A tryptophan in one of the target's strands offers a binder both a broad aromatic face and a hydrogen bond donor. The target is a phage head-tail adaptor, and the design that meets it is a 69-residue helical minibinder. Every structure and binding outcome described here is computed, and none has been measured.

Target sequence: MKVSMSELRHRISILRPVTDTDDEGNILSSSAQEISKAWALVLPFAAKISDGYAEKVQEVDYRIVIRYRADVRVTDRIRWGDKTLTPIAPPYPLGGKKQWLVMECRELVEDG

Starting binder: MSEEELFERAVRYFEEEYERFEEEVRKRLAAAGLGDALTDEELEELYDEMFAQALQKAAERLEEEEEQQ

Structure prediction before any mutation:
Amino acid sequence: MKVSMSELRHRISILRPVTDTDDEGNILSSSAQEISKAWALVLPFAAKISDGYAEKVQEVDYRIVIRYRADVRVTDRIRWGDKTLTPIAPPYPLGGKKQWLVMECRELVEDG
Amino acid sequence: MSEEELFERAVRYFEEEYERFEEEVRKRLAAAGLGDALTDEELEELYDEMFAQALQKAAERLEEEEEQQ
């Protein structure tokens, strides 16, 4: 498969889930707020990651690299074009250095 | 080429290009006497631009390799 500039250089949005509740704790609304945009290296990655137990296998669809930041949570979502992705494990610094942040993500399929 | 090999090569090319851009920017700022003049916000915008440009150059290098065969 050929690699093109459109496959490496991407603009993504990082979205944070926001839940509103009433005084009784009932959920009134749930949405996702864009907390930032970032340039990103995005590559397809068809792999399954085991958490060490046979009953659970997690799929990774893409690997994403952005500039390092400490505030991205495993519960955040990534919007990339018409796709929504979510980390399957906590984001981690590439090679253990606080310079680049790696996110291994799966694509969320719309509930239909 | 495997997906892991592609990722490792893409990251390697990206890091090489980023270091090249970072060094060039550092030299230009020093020559203009601006090495300490940028605000934190200006520095972040600069780092964002270097990141984007390094991605573009890394992609160009990968594309050129595919054309050699």

That tryptophan is the target's W100, and the binder initially surrounds it with F14, E15 and Y18 from helix 1 and F51 from helix 2. Elsewhere, helix 1 lies against the target's L43, F45, R63 and V65, while helix 2 runs from the target's R67, past W39 and L41, to its N-terminal loop. Each round mutates the working design, meaning the best binder so far.

The opening round tries A10→F + E63→F, and the result is expected to be a much weaker binder. The binder's A10 only grazes the target's L8, L41 and L43, and its E63 grazes S4 and M5. With both rings added, no reliable bound structure emerges. Crowding is plausible, but neither mutation can be singled out, and the starting design stays.

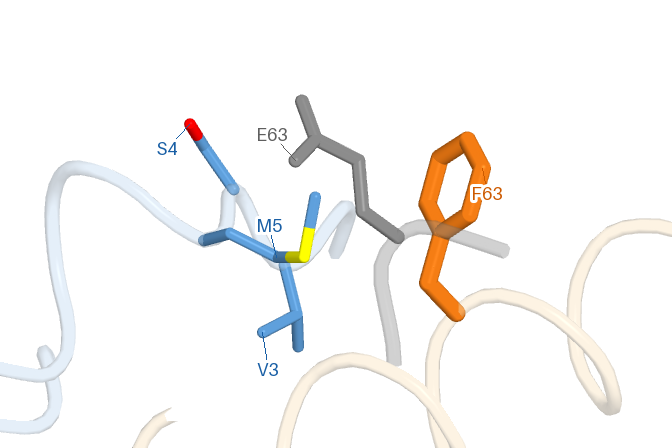
E63→F near the target's V3, S4 and M5, with the old side chain gray, the new one orange and target residues blue. Dashes in these pictures mark polar contacts in a single prediction; the text follows the consensus of the predictions, so the two can differ.

E60→R + E66→D is predicted to leave stability about the same. The glutamates brush the target's M5 and rest on its K2, respectively, while their replacements find no lasting partner. The binder's L62 also leaves the target's L8. These contacts appear dispensable, but nothing is gained and the pair is set aside.

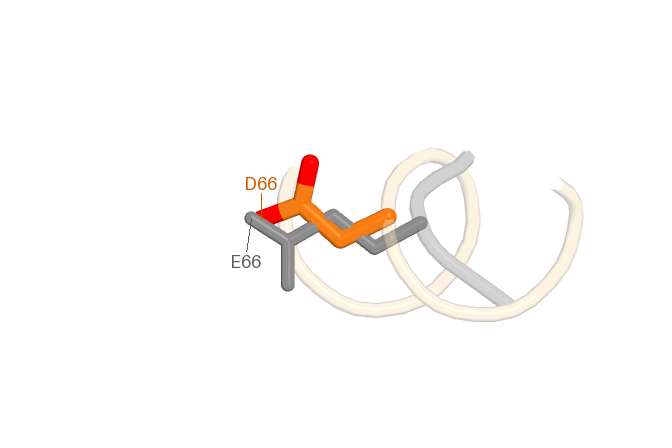
E66→D, with the old binder laid onto the new pose and no target residue close enough to draw.

D48→F + A58→M is predicted to destabilize the complex severely. The binder's D48 forms a salt bridge with the target's R67, which phenylalanine cannot do, and methionine adds bulk where A58 just reaches the target's L8. Either could explain why the variant has no dependable pose.

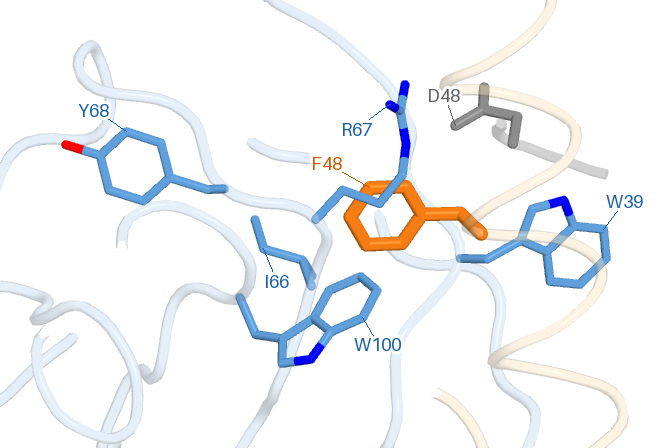
D48→F, overlaid on the earlier pose, near the target's W39, R67 and W100.

With F14→R, the design is expected to be a far weaker binder. The phenylalanine rests on the target's W100, whereas the arginine variant cannot be placed with confidence. A positive charge is probably hard to accommodate in this largely nonpolar spot.

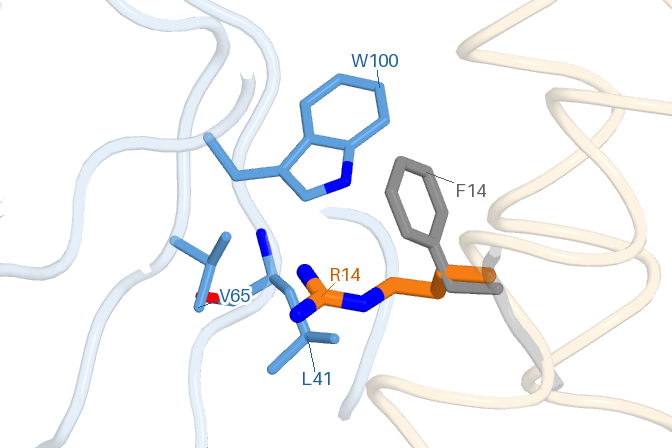
F14→R, overlaid on the earlier pose, among the target's L41, V65 and W100.

The next round, D48→E + L62→H, is predicted to destabilize the complex greatly, and no convincing pose is found. Glutamate keeps the charge that pairs with the target's R67 but carries it farther out, while histidine puts a polar ring where leucine meets the target's L8. Their effects cannot be separated.

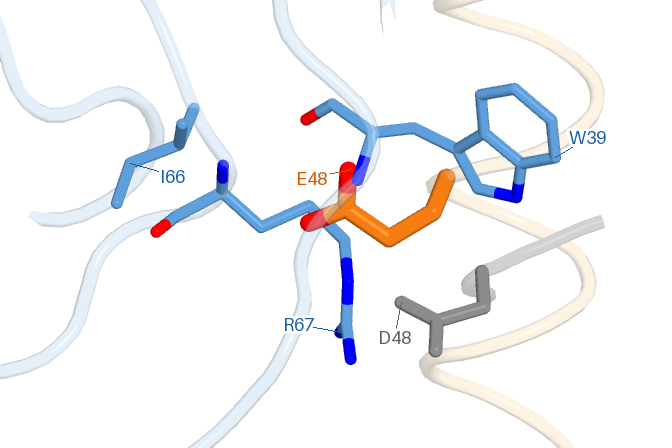
D48→E, overlaid on the earlier pose, beside the target's W39, I66 and R67.

F14→L + A59→S yields what is expected to be a stronger binder. Leucine gives up the ring's contact with the target's W100 and lightly touches L41 and V65. Serine keeps alanine's contact with the target's L8 but not with M5. The binder's V11 now reaches the target's L94, and its F51 leaves the target's A40. The helices may be settling into a better fit, though neither mutation can claim the credit alone. Both enter the working design.

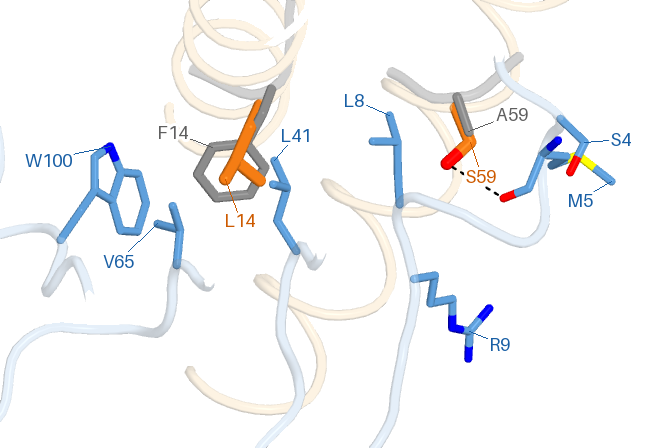
F14→L and A59→S, with target residues including M5, L8, L41, V65 and W100.

Y18→E is predicted to destabilize the complex relative to this new working design. Tyrosine lies against the target's W100, but glutamate holds no steady contact and the binder adopts a different pose. The nonpolar surface at this position probably helps set the binder's orientation.

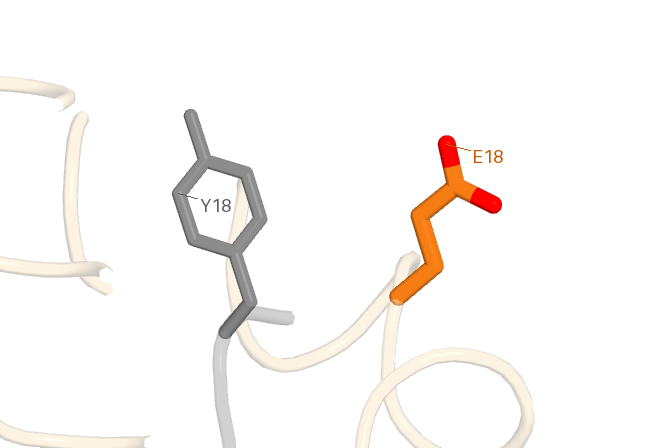
Y18→E, with the old binder laid onto the new pose and no target residue within drawing range.

For A52→M, predicted stability is essentially unchanged. Alanine sits on the target's W39, and methionine keeps that contact while extending to R9. There seems to be room for a longer side chain but no reward for it, so alanine stays.

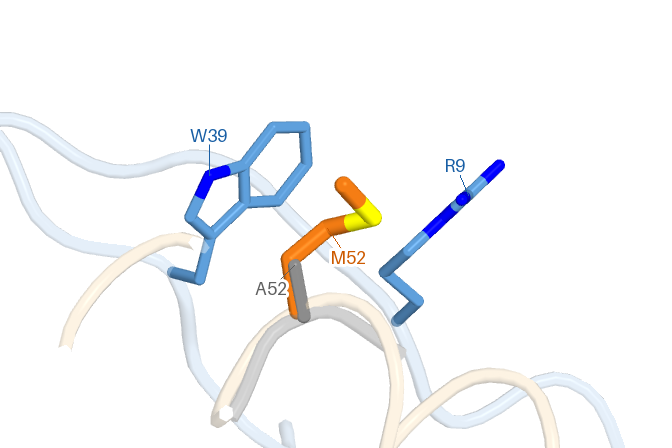
A52→M beside the target's R9 and W39.

L6→Y + L55→K is expected to make a much weaker binder. Tyrosine retains little of L6's contact with the target's L43. The binder's L55 nestles among the target's L8, R9, W39, A40 and L41; lysine keeps A40 and L41 and adds H10, but loses the rest. The pose shifts, some new contacts form elsewhere, and the binder's S59 leaves the target's L8. Burying lysine's charge is a likely cost, although the tyrosine may contribute.

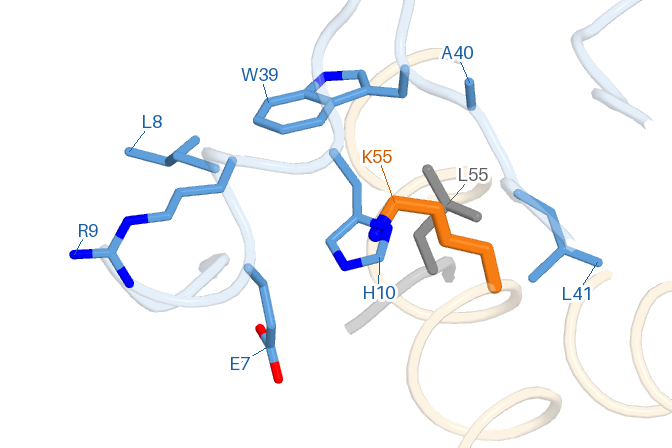
L55→K among target residues including L8, R9, H10, W39 and L41.

A large destabilization is predicted for A52→G + L62→P. The original side chains touch the target's W39 and L8, respectively, and the variant has no trustworthy pose. Glycine makes a helix more flexible and proline interrupts its backbone hydrogen bonds, so helix 2 itself may suffer.

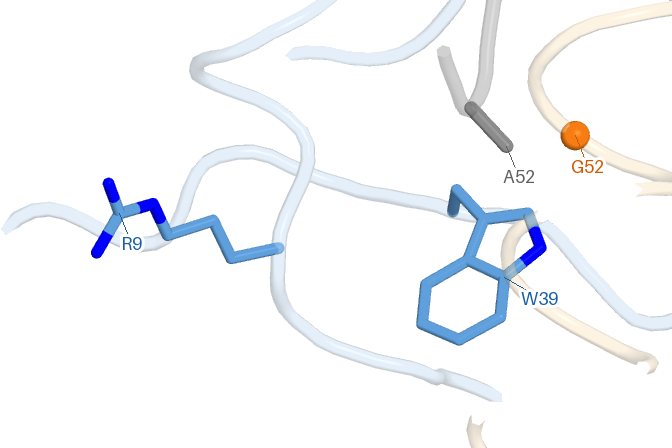
A52→G next to the target's R9 and W39.

L55→F is predicted to destabilize the complex sharply. The ring keeps leucine's target neighbors except L8, and helix 1 even gains contacts. However, the binder's D48 loses its salt bridge to the target's R67, and its F51 leaves the target's I66. The larger side chain probably props helix 2 out of position, so being hydrophobic is not enough here.

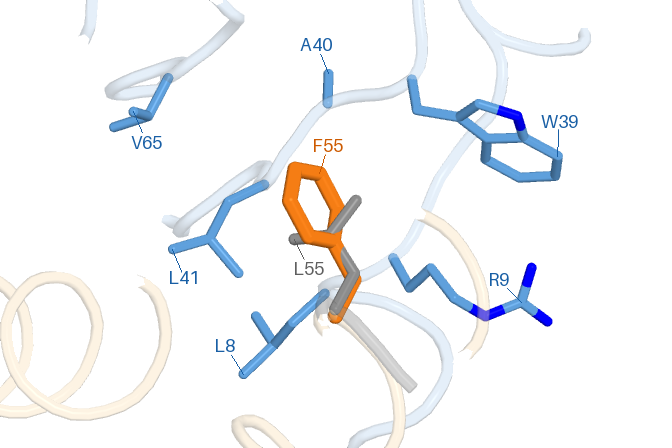
L55→F among the target's L8, R9, W39, A40, L41 and V65.

E66→D, now on its own, is expected to give a binder of similar strength. In the working design the glutamate has no stable partner, and aspartate only skims the target's K2. This end of helix 2 seems to matter little, and E66 is retained.

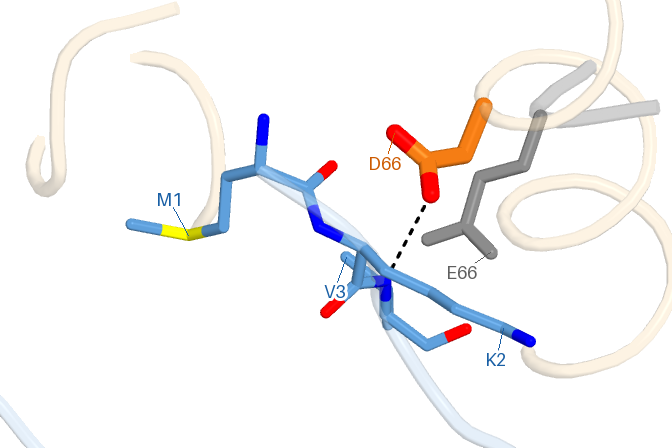
E66→D near the target's M1, K2 and V3.

The F7→P variant is expected to be a far weaker binder. Phenylalanine covers the target's R63 and V65, while proline makes no lasting contact and the binder docks differently. The mutation removes a broad packing surface and may also distort helix 1.

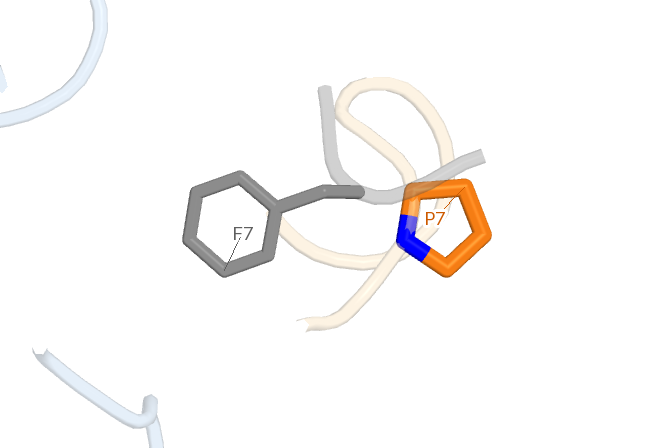
F7→P, with the old binder laid onto the new pose and no target residue near enough to show.

L6→M + Y18→F leaves the predicted stability about where it was. Methionine takes over leucine's contact with the target's L43, and phenylalanine takes over tyrosine's with W100. The tyrosine hydroxyl thus appears unnecessary, but the pair offers no advantage and is not kept.

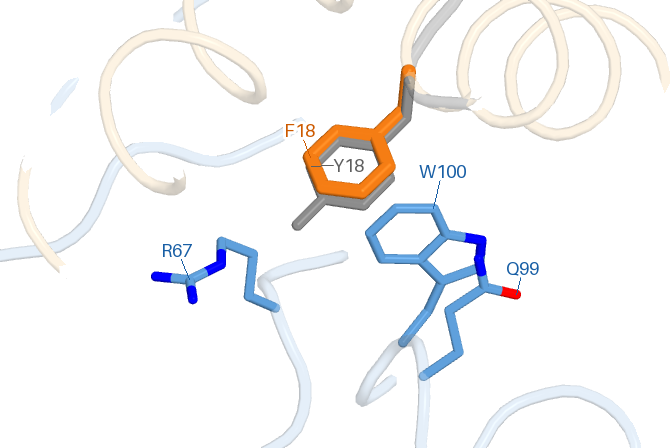
Y18→F beside the target's R67, Q99 and W100.

Y18→V + D48→Q is predicted to destabilize the complex. Valine still touches the target's W100, though it has less surface to offer. In the working design, D48 forms salt bridges with the target's R11 and R67, whereas neutral glutamine merely brushes W39 and R67. Either change could outweigh a new contact between the binder's E63 and the target's M5.

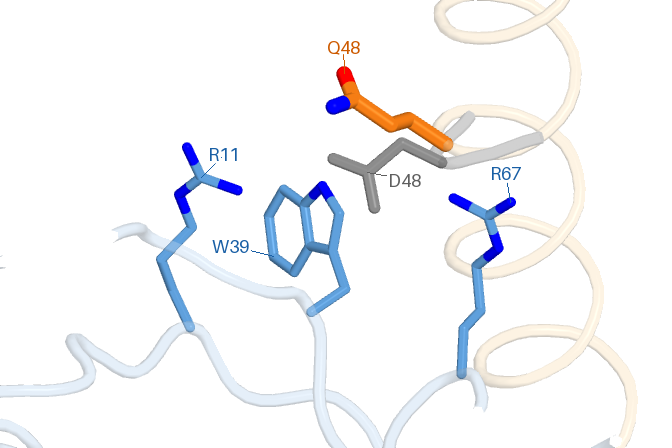
D48→Q near the target's R11, W39 and R67.

E15→T is predicted to stabilize the complex. Glutamate both packs against the target's W100 and hydrogen bonds to it, and threonine keeps just the hydrogen bond. Meanwhile, the binder's L14 comes to rest on that tryptophan, and its E19 gains a hydrogen bond to the target's Q99. A shorter, uncharged partner may let helix 1 sit more snugly. T15 joins the working design.

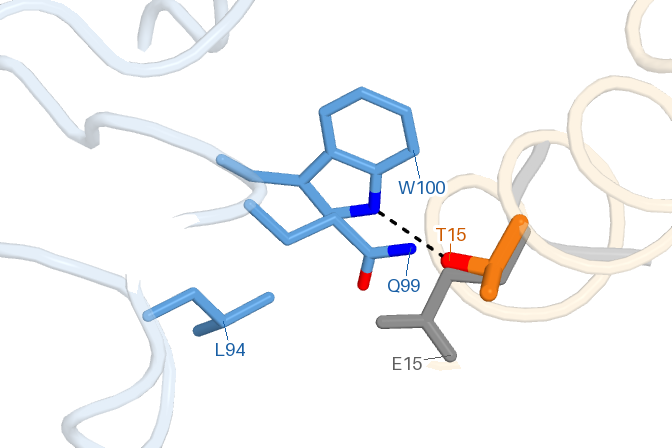
E15→T beside the target's L94, Q99 and W100.

Against that design, F7→L + Y47→M is expected to be a weaker binder. Leucine contacts the target's L43 instead of R63 and V65, and methionine hardly reaches the target's R67, on which tyrosine rests. Both mutations take an aromatic ring away from an arginine, so either may be responsible.

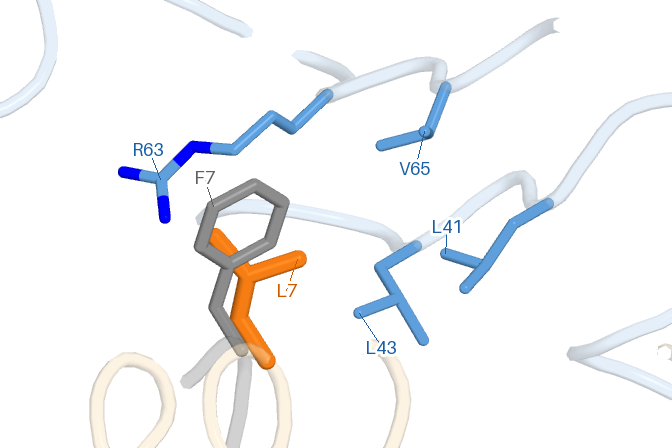
F7→L among the target's L41, L43, R63 and V65.

A52→G alone is predicted to have little net effect on stability. Glycine trades alanine's packing on the target's W39 for a backbone hydrogen bond to R9. Nearby, the binder's D48 loses its salt bridge to the target's R67 but hydrogen bonds to the backbone of W39, one of several exchanges that seem to balance. Alanine stays, and the result points to L62→P as the likelier problem in the earlier pair.

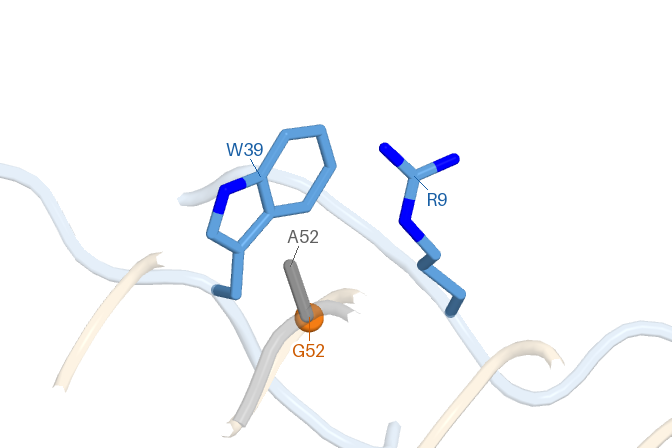
A52→G with the target's R9 and W39.

F7→E + E63→H is predicted to destabilize the complex. The new glutamate forms a salt bridge with the target's R63 and touches L43, but loses phenylalanine's contact with V65. Histidine, replacing a residue that just grazes the target's S4, hydrogen bonds to the backbone of M5 and packs against S6. Yet the binder's E3 lets go of the target's F45 and A46, and its L6 leaves L43. The new polar contacts apparently cannot pay for loosening the start of helix 1.

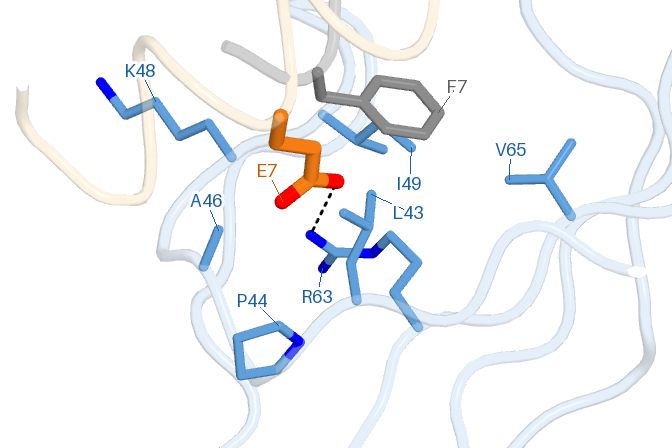
F7→E among target residues including L43, A46, R63 and V65.

The best design overall carries F14→L + E15→T + A59→S. It has a confidently modelled interface, in which S59 also hydrogen bonds to the backbone of the target's L8, and it is expected to be a much stronger binder than the start.

Final binder: MSEEELFERAVRYLTEEYERFEEEVRKRLAAAGLGDALTDEELEELYDEMFAQALQKASERLEEEEEQQ

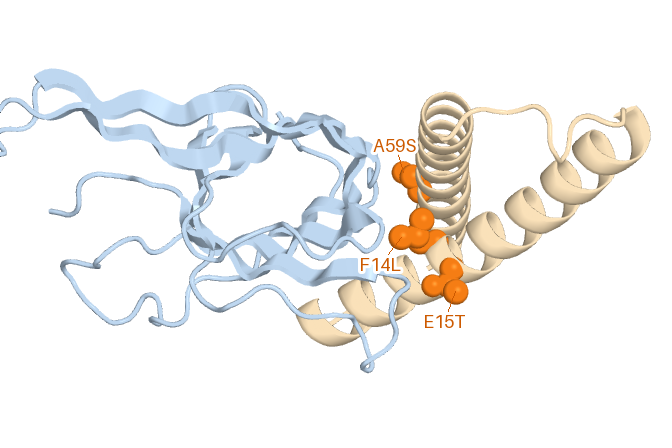
The final complex, with the target pale blue, the binder pale orange and the side chains that differ from the start as orange spheres.

Around the target's W100, the predictions favor a nonpolar residue at binder position 14, a short hydrogen-bonding threonine at 15 and an aromatic ring at 18. Leucine at 14 is supported only together with serine at 59. At the start of helix 1, they favor phenylalanine at 7 over the target's R63 and V65, with leucine or methionine at 6 against L43.

On helix 2, the favored designs keep leucine at 55 against the target's W39, A40 and L41, and aspartate at 48 near R11 and R67, although every change at 48 comes with a second mutation. The binder's E44, Y47 and F51 also meet the target's R67, while positions 52 and 66 are tolerant. The predictions argue against arginine at 14, glutamate at 18, a bulky ring at 55 and proline within the helices, and they reward a new contact only when the surrounding fit holds.